# Substitutions in a nanobody directed at the sulfur relay protein TusB/DsrH

The target is the sulfur relay protein TusB/DsrH from Pseudoteredinibacter isoporae.

Target sequence: MSSLHILNTANSEPWQSCQTLCQAGDAIVFYADGVALTLQEERLRDLIDKGVKCYALQDDCLARGLSPKPDLLELIDYDIWVSLSTQYKNSPNWS

Starting nanobody, numbered sequentially along the chain: DVQLVESGGGLVQPGGSLRLSCAASESISSFPGMAWYRQGPGEQRELVAVIFSSGNTYYADSVKGRFTISRDNAKNMVYLLMSNLRPEDTAVYYCNRSRRGPWGQGTQVTVSS

Computed backbone of the complex, before any changes:
């Protein structure tokens, strides 16, 4: 039913497509270069209003000097990502 | 269209405690997270604490170890337990979900001897 969307690039087309197709109850994980998208605070707030949960890999944010706002998303590690993936029907990649 | 009403503020001596409450007009269990913010005199609104739907929390460094955020999904309430209060905690406190307006009137906390 609900999907865990995976974004590993900051390219606008995959990001726009992901935002359009996300539904209430879905989640997004940003990792690798995709963590740069966490700077788009208005888009994250729009997703929150839609009922979408946002997560970002902490190590990838640290490696790029990024400090995402904690009221917009939850920072996670790989163990938590594995746990999240078991809670969703599928995990489409957007690249 | 979620309405959030803050309460529980007041005048308290340094070292004292207060519990702030935030009443929501609809179910908060569907929100990714709820947060408390504060705005001191002449300052910008700053994030104080977050409680995520997972139950995990975040605290600003200035309040870590002194404040505790919690939620009661059955009552649609979010709380901020403030302990060991200091004069610099003096502010209007607001609850919100990710800084989306409109903001409520907030609840004033004044820490003064």
């Amino acid at each position: 039913m609900s999907s865990l969307h995976i974004l590993n690039t900051a390219n606008s087309e995959p990001w726009q497509s992901c935002q359009t197709l996300c539904q209430a109850g879905d989640a997004i994980v940003f990792y690798a270069d995709g963590v740069a998208l966490t700077l788009q605070e208005e888009r994250l707030r729009d997703l929150i209003d839609k009922g979408v949960k946002c997560y970002a890999l902490q190590d990838d944010c640290l490696a790029r000097g990024l400090s995402p706002k904690p009221d917009l998303l939850e920072l996670i590690d790989y163990d938590i990502w594995v746990s999240l993936s078991t809670q969703y029907k599928n995990s489409p990649n957007w690249s | 269209d979620v309405q959030l009403v803050e309460s529980g503020g007041g005048l308290v001596q340094p070292g004292g405690s207060l519990r702030l409450s935030c009443a929501a007009s609809e179910s908060i269990s569907s929100f990714p997270g709820m947060a408390w913010y504060r705005q001191g005199p002449g300052e910008q609104r700053e994030l104080v604490a977050v409680i995520f739907s997972s139950g995990n929390t975040y605290y600003a460094d200035s309040v870590k170890g002194r404040f505790t955020i919690s939620r009661d999904n059955a009552k649609n309430m979010v709380y901020l337990l403030m302990s060991n209060l200091r004069p610099e905690d003096t502010a209007v406190y607001y609850c919100n979900r990710s800084r989306r307006g409109p903001w409520g009137q907030g609840t004033q906390v004044t820490v003064s001897s």

All structures and binding effects described here are model predictions, not experimental findings.

## F52->Y

Following F52->Y in the binder's CDR2, the complex is predicted to be more stable. Phenylalanine rests against target L73 and E74, whereas tyrosine lies against P70 and E74 and hydrogen-bonds to the P70 backbone. The added hydroxyl probably anchors the ring to this target loop. The candidate becomes the baseline.

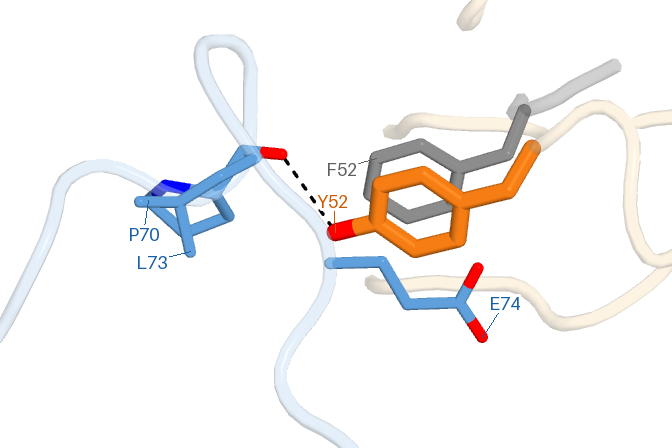
F52->Y near target P70, L73 and E74, with the old side chain gray, the new one orange and target residues blue. Throughout, dashed lines are the polar contacts of just the one model drawn; some don't hold up in repeat predictions, and the text doesn't count them.

## N56->R

The N56->R variant is expected to gain affinity. In CDR2, asparagine's hydrogen bond to target E74 gives way to a salt bridge, and the longer arginine also packs against E74 and I80. Charge pairing and extra reach apparently outweigh the loss of binder S54's hydrogen bond to E74. The substitution is carried forward.

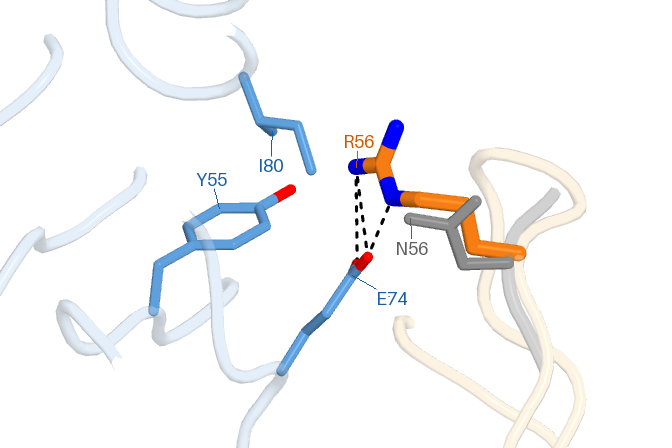
N56->R near target Y55, E74 and I80.

## S98->I

The modelled grip of the S98->I variant loosens. This CDR3 serine hydrogen-bonds to the backbone of target D71, while isoleucine merely leans on that residue, a seemingly poor exchange in polar surroundings. The baseline keeps serine.

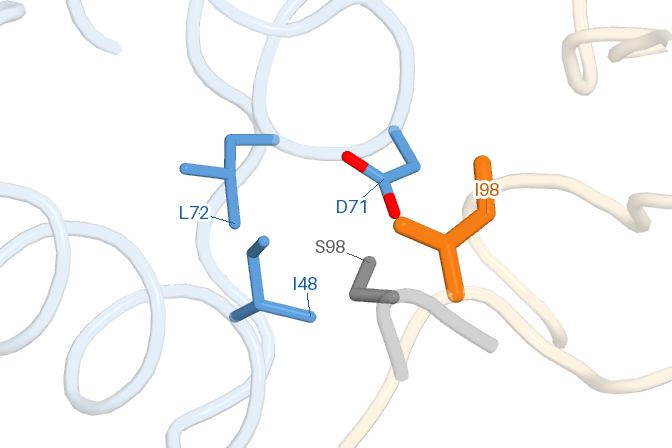
S98->I near target I48, D71 and L72.

## Y52->Q and R100->F

Once Y52->Q and R100->F are made, the binder is predicted to hold the target far more loosely, and no reliable pose emerges. The candidate gives up both the tyrosine that bonds to target P70 and the CDR3 arginine that forms salt bridges with target D46 and D49. Either loss could be responsible, and neither substitution is kept.

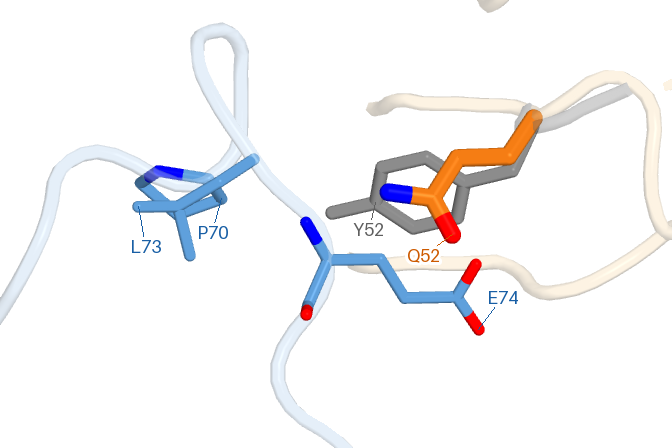
Y52->Q near target P70, L73 and E74, with the variant laid onto the earlier pose.

## G33->Q and R56->N

Predicted binding with G33->Q and R56->N worsens sharply, leaving the binder's placement uncertain. The reversion removes the salt bridge to target E74, but an earlier baseline accommodates N56, so suspicion falls on Q33. The CDR1 glycine has no steady target contact and may instead matter for loop shape or clearance. Both substitutions are discarded.

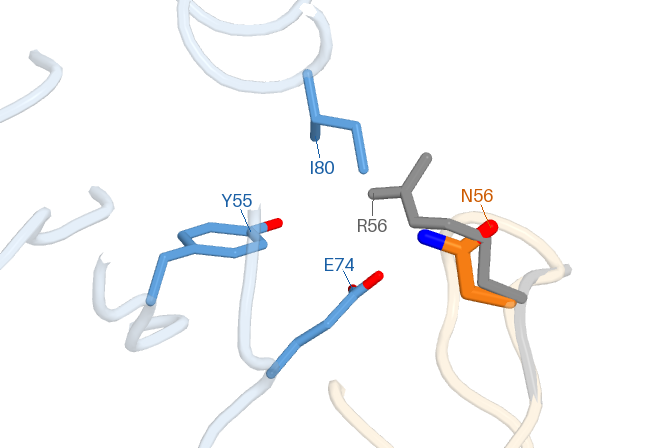
R56->N near target Y55, E74 and I80, with the variant laid onto the earlier pose.

## S54->D

After S54->D, the computed complex is much less stable and has no dependable arrangement. The CDR2 serine only grazes target E74, but aspartate would put a negative charge beside that glutamate, making repulsion a plausible cause. Serine stays.

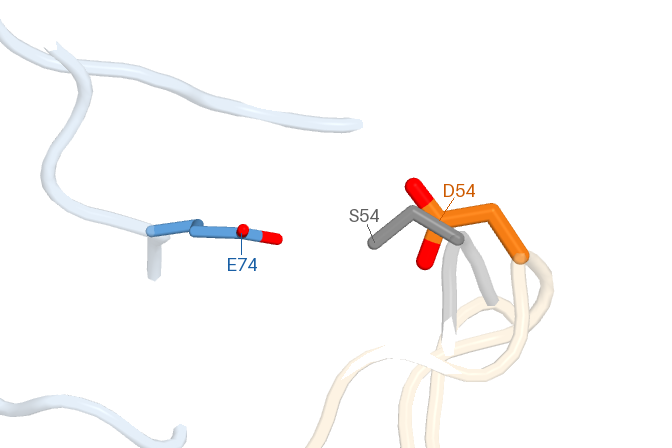
S54->D near target E74.

## S98->N

The S98->N variant is expected to keep roughly the affinity of the baseline. Serine's hydrogen bond to the target D71 backbone is replaced by one to D49, along with packing against I48. The two sets of contacts appear to be of similar value, and the baseline is unchanged.

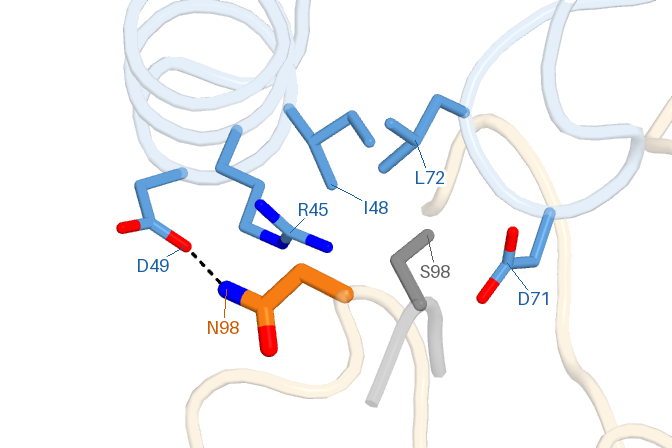
S98->N near target R45, I48, D49, D71 and L72.

## Y52->G and S98->N

The predicted grip of the variant carrying Y52->G and S98->N loosens greatly, and no convincing pose is found. Since S98->N alone is about neutral, the likely cause is G52, which has no side chain to reach target P70 or cover E74. The candidate is set aside.

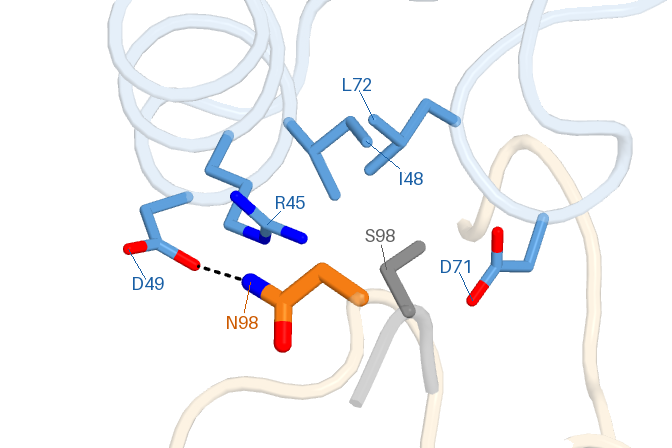
S98->N near target R45, I48, D49, D71 and L72.

## Y52->P

With Y52->P in place, the binder is expected to grip far more loosely than the baseline, and its position cannot be assigned with confidence. Proline cannot reproduce tyrosine's hydrogen bond to target P70, and its constrained backbone may also distort CDR2. Tyrosine is retained.

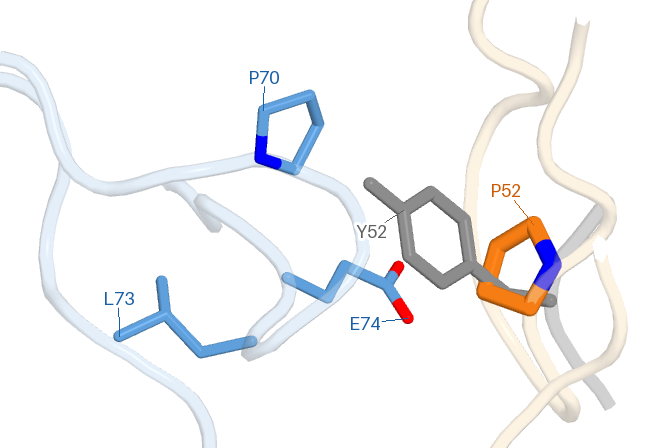
Y52->P near target P70, L73 and E74.

## G33->N and S98->T

Modelled binding with G33->N and S98->T worsens greatly, without a trustworthy pose. Threonine keeps a hydroxyl but adds a branch where serine meets the target D71 backbone. Asparagine adds bulk at binder position 33, echoing the Q33 candidate, although the two effects cannot be separated here. Neither substitution is adopted.

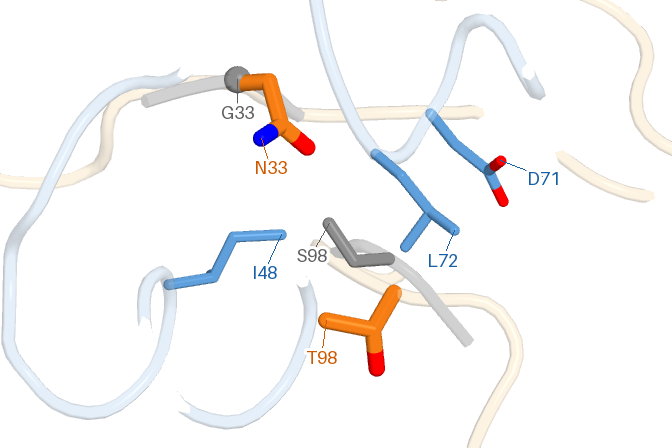
S98->T and G33->N, with target I48, D71 and L72 drawn and the variant laid onto the earlier pose.

## Y52->F and R56->L

Following Y52->F and R56->L, the complex is predicted to be far less stable, and its geometry is unresolved. Both side chains become nonpolar, forfeiting the hydrogen bond to target P70 and the salt bridge to E74. Hydrophobic bulk alone seems insufficient on this patch, though each substitution's share is unknown. The baseline stands.

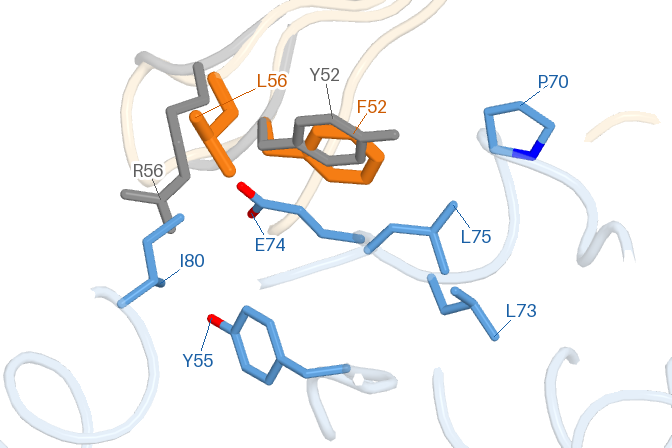
R56->L and Y52->F near target P70, L73, E74 and I80, with the variant laid onto the earlier pose.

## R99->D

The R99->D variant is predicted to gain affinity. The CDR3 arginine packs against target D71 and forms a salt bridge with it, whereas aspartate hydrogen-bonds to D71 through its own backbone. Binder R97 also gains contact with target I48. These contacts do not readily explain a gain that costs a salt bridge, although easing the positive charge shared with binder R97 and R100 may help. This candidate is the new baseline.

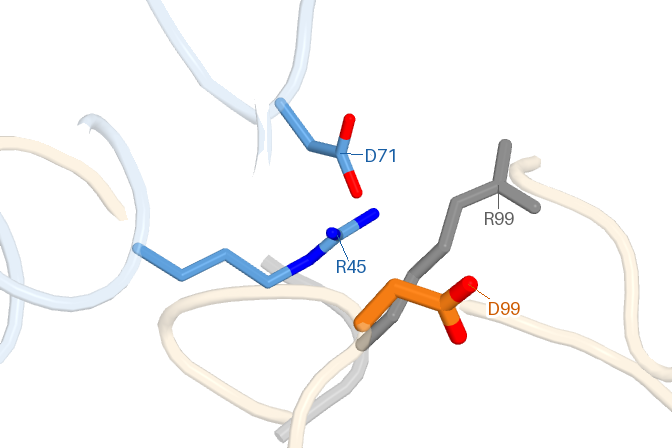
R99->D near target R45 and D71.

## Y52->K

The computed grip of the Y52->K variant loosens. Tyrosine now hydrogen-bonds to the backbones of target P70 and L73; lysine preserves the P70 bond and the packing on E74, but not the L73 bond. Binder R56 also loses target I80, and binder R100 its bond to the E42 backbone. New contacts, including a salt bridge from binder D99 to target K69, apparently do not compensate. A flexible chain may brace this site less well than the hydroxyl-bearing ring, which is kept.

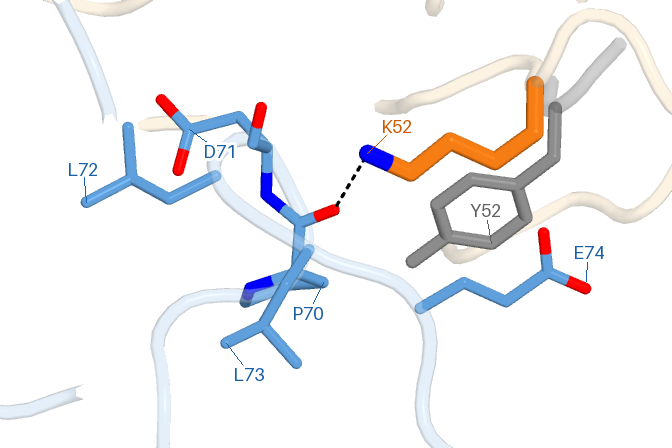
Y52->K near target P70, D71, L72, L73 and E74.

## Y58->R

Once Y58->R is made in CDR2, the binder is expected to grip much more loosely. Tyrosine rests on target P70, while arginine meets L75 in a shifted pose. Binder P32 and G33 find new contacts along target P70 to L72, but framework Y37 loses its hydrogen bond and packing with D71. The ring on proline probably helps keep the binder in register, and the substitution is rejected.

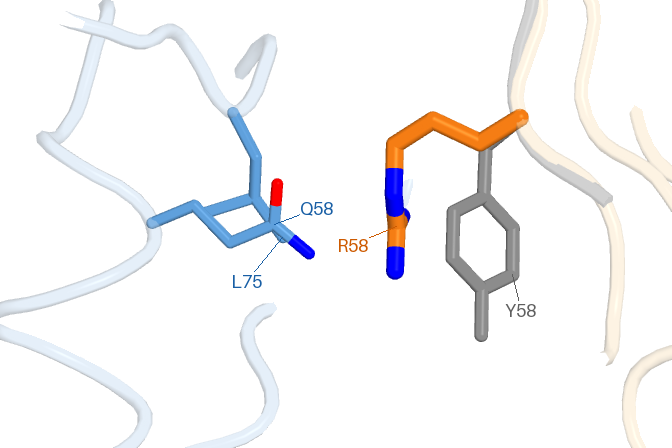
Y58->R near target Q58 and L75, with the old binder laid onto the new pose.

## S98->G

Predicted binding with S98->G worsens. In this baseline serine packs against target I48. Glycine loses that contact and makes a backbone hydrogen bond to R45, while binder R100 loses its bond to the target E42 backbone. A side chain at position 98 may help seat CDR3 against the helix, so serine remains.

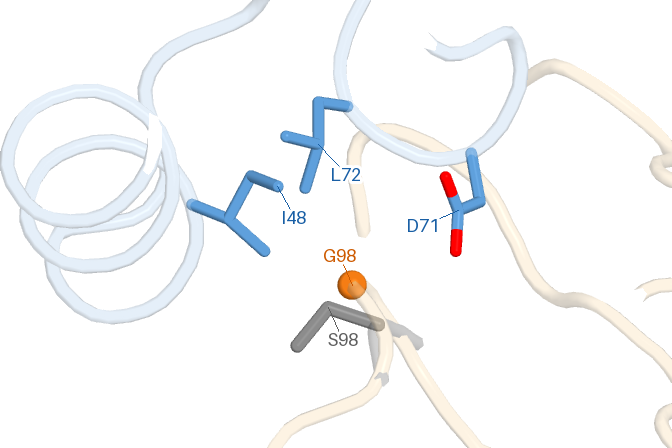
S98->G near target I48, D71 and L72.

## S53->R

Following S53->R in CDR2, the modelled complex is much less stable. Serine hydrogen-bonds to target K53, whereas arginine only brushes G25 and K53. A long, positive side chain is presumably a poor neighbor for that lysine. The baseline is unchanged.

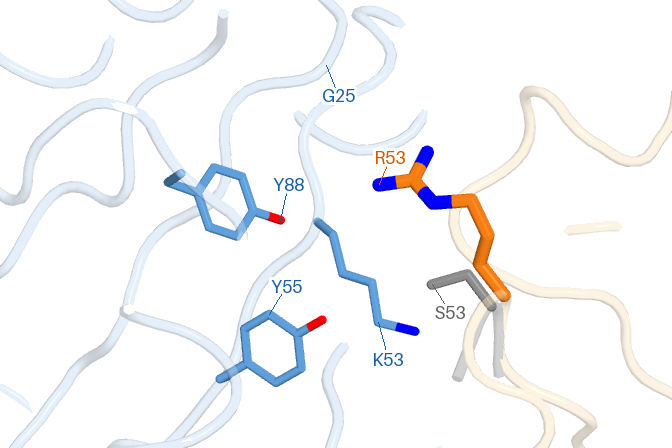
S53->R near target G25, K53, Y55 and Y88.

## P32->G and S98->H

The variant with P32->G and S98->H is expected to gain affinity. In CDR1, proline's packing on target I48 and K53 dwindles to a faint contact with K53. Histidine keeps serine's contact with I48, adds packing on R45 and D49, and hydrogen-bonds to D49. Its polar ring plausibly suits this partly charged helix face, but glycine may also let the loops settle, and neither substitution can be credited alone. Both are carried forward.

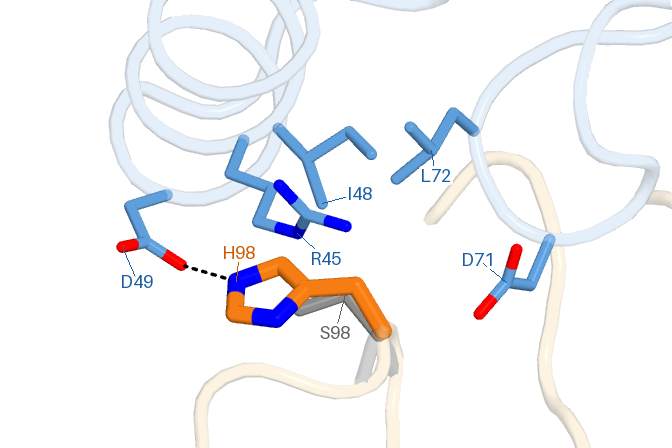
S98->H near target R45, I48, D49, D71 and L72.

## Y58->R revisited

On this baseline, the predicted grip of the Y58->R variant loosens markedly. Arginine gives up the packing on target P70 without finding a steady partner, and the pose again shifts. Binder R56 loses target I80, while binder R97 and D99 lose their salt bridges to D49 and R45, respectively. The result supports a positioning role for the tyrosine, which is retained.

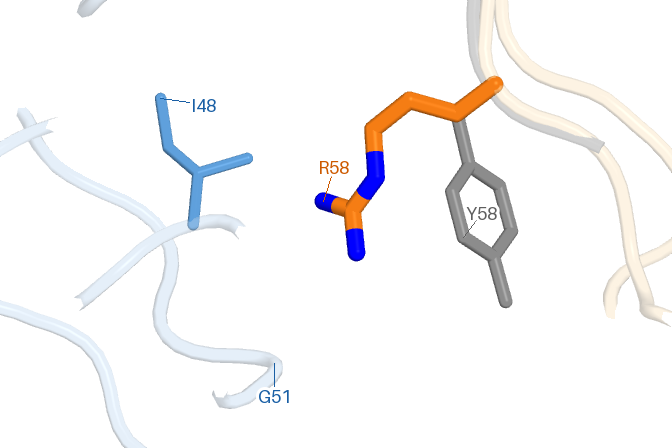
Y58->R with target I48 and G51 drawn and the old binder laid onto the new pose.

## What the target asks of a binder

The best design combines P32->G, F52->Y, N56->R, S98->H and R99->D. It is predicted to bind far better than the starting nanobody, with a confidently modelled interface.

Final sequence: DVQLVESGGGLVQPGGSLRLSCAASESISSFGGMAWYRQGPGEQRELVAVIYSSGRTYYADSVKGRFTISRDNAKNMVYLLMSNLRPEDTAVYYCNRHDRGPWGQGTQVTVSS

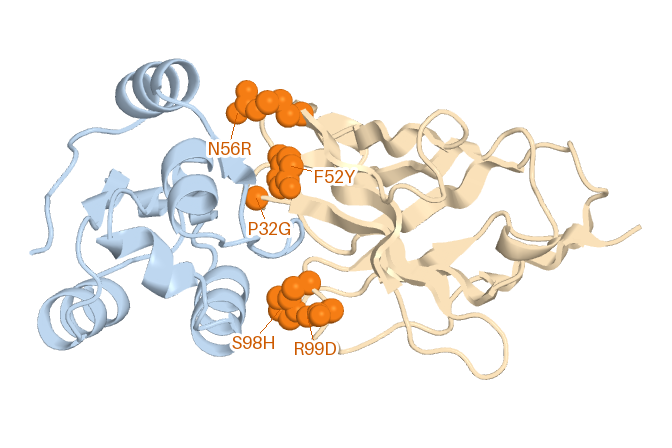
The final complex, with the target pale blue, the binder pale orange and side chains that differ from the start as orange spheres.

Along target P70 to E74, the predictions favor close packing combined with well-placed polar groups. Binder Y52 bonds to the P70 and L73 backbones, Y58 rests on P70, and the long, positive R56 pairs with E74 while reaching I80. Binder Y37, L47 and V50, which no candidate varies, surround target D71.

On the helix spanning target E42 to D49, the predictions favor complementary charges around a polar side chain able to pack. Binder R100 pairs with E42, D46 and D49, R97 with D49, and D99 with R45, despite lying near the like-charged D71. H98, accompanied by G32, lies against target R45, I48 and D49 and hydrogen-bonds to D49.

The predictions disfavor replacing the binder's tyrosines at 52 and 58, placing isoleucine or glycine at 98, and introducing like charges beside target K53 or E74, where small serines at binder positions 53 and 54 fare better. More tentatively, since neither position is varied alone, they favor keeping glycine at 33 and arginine at 100.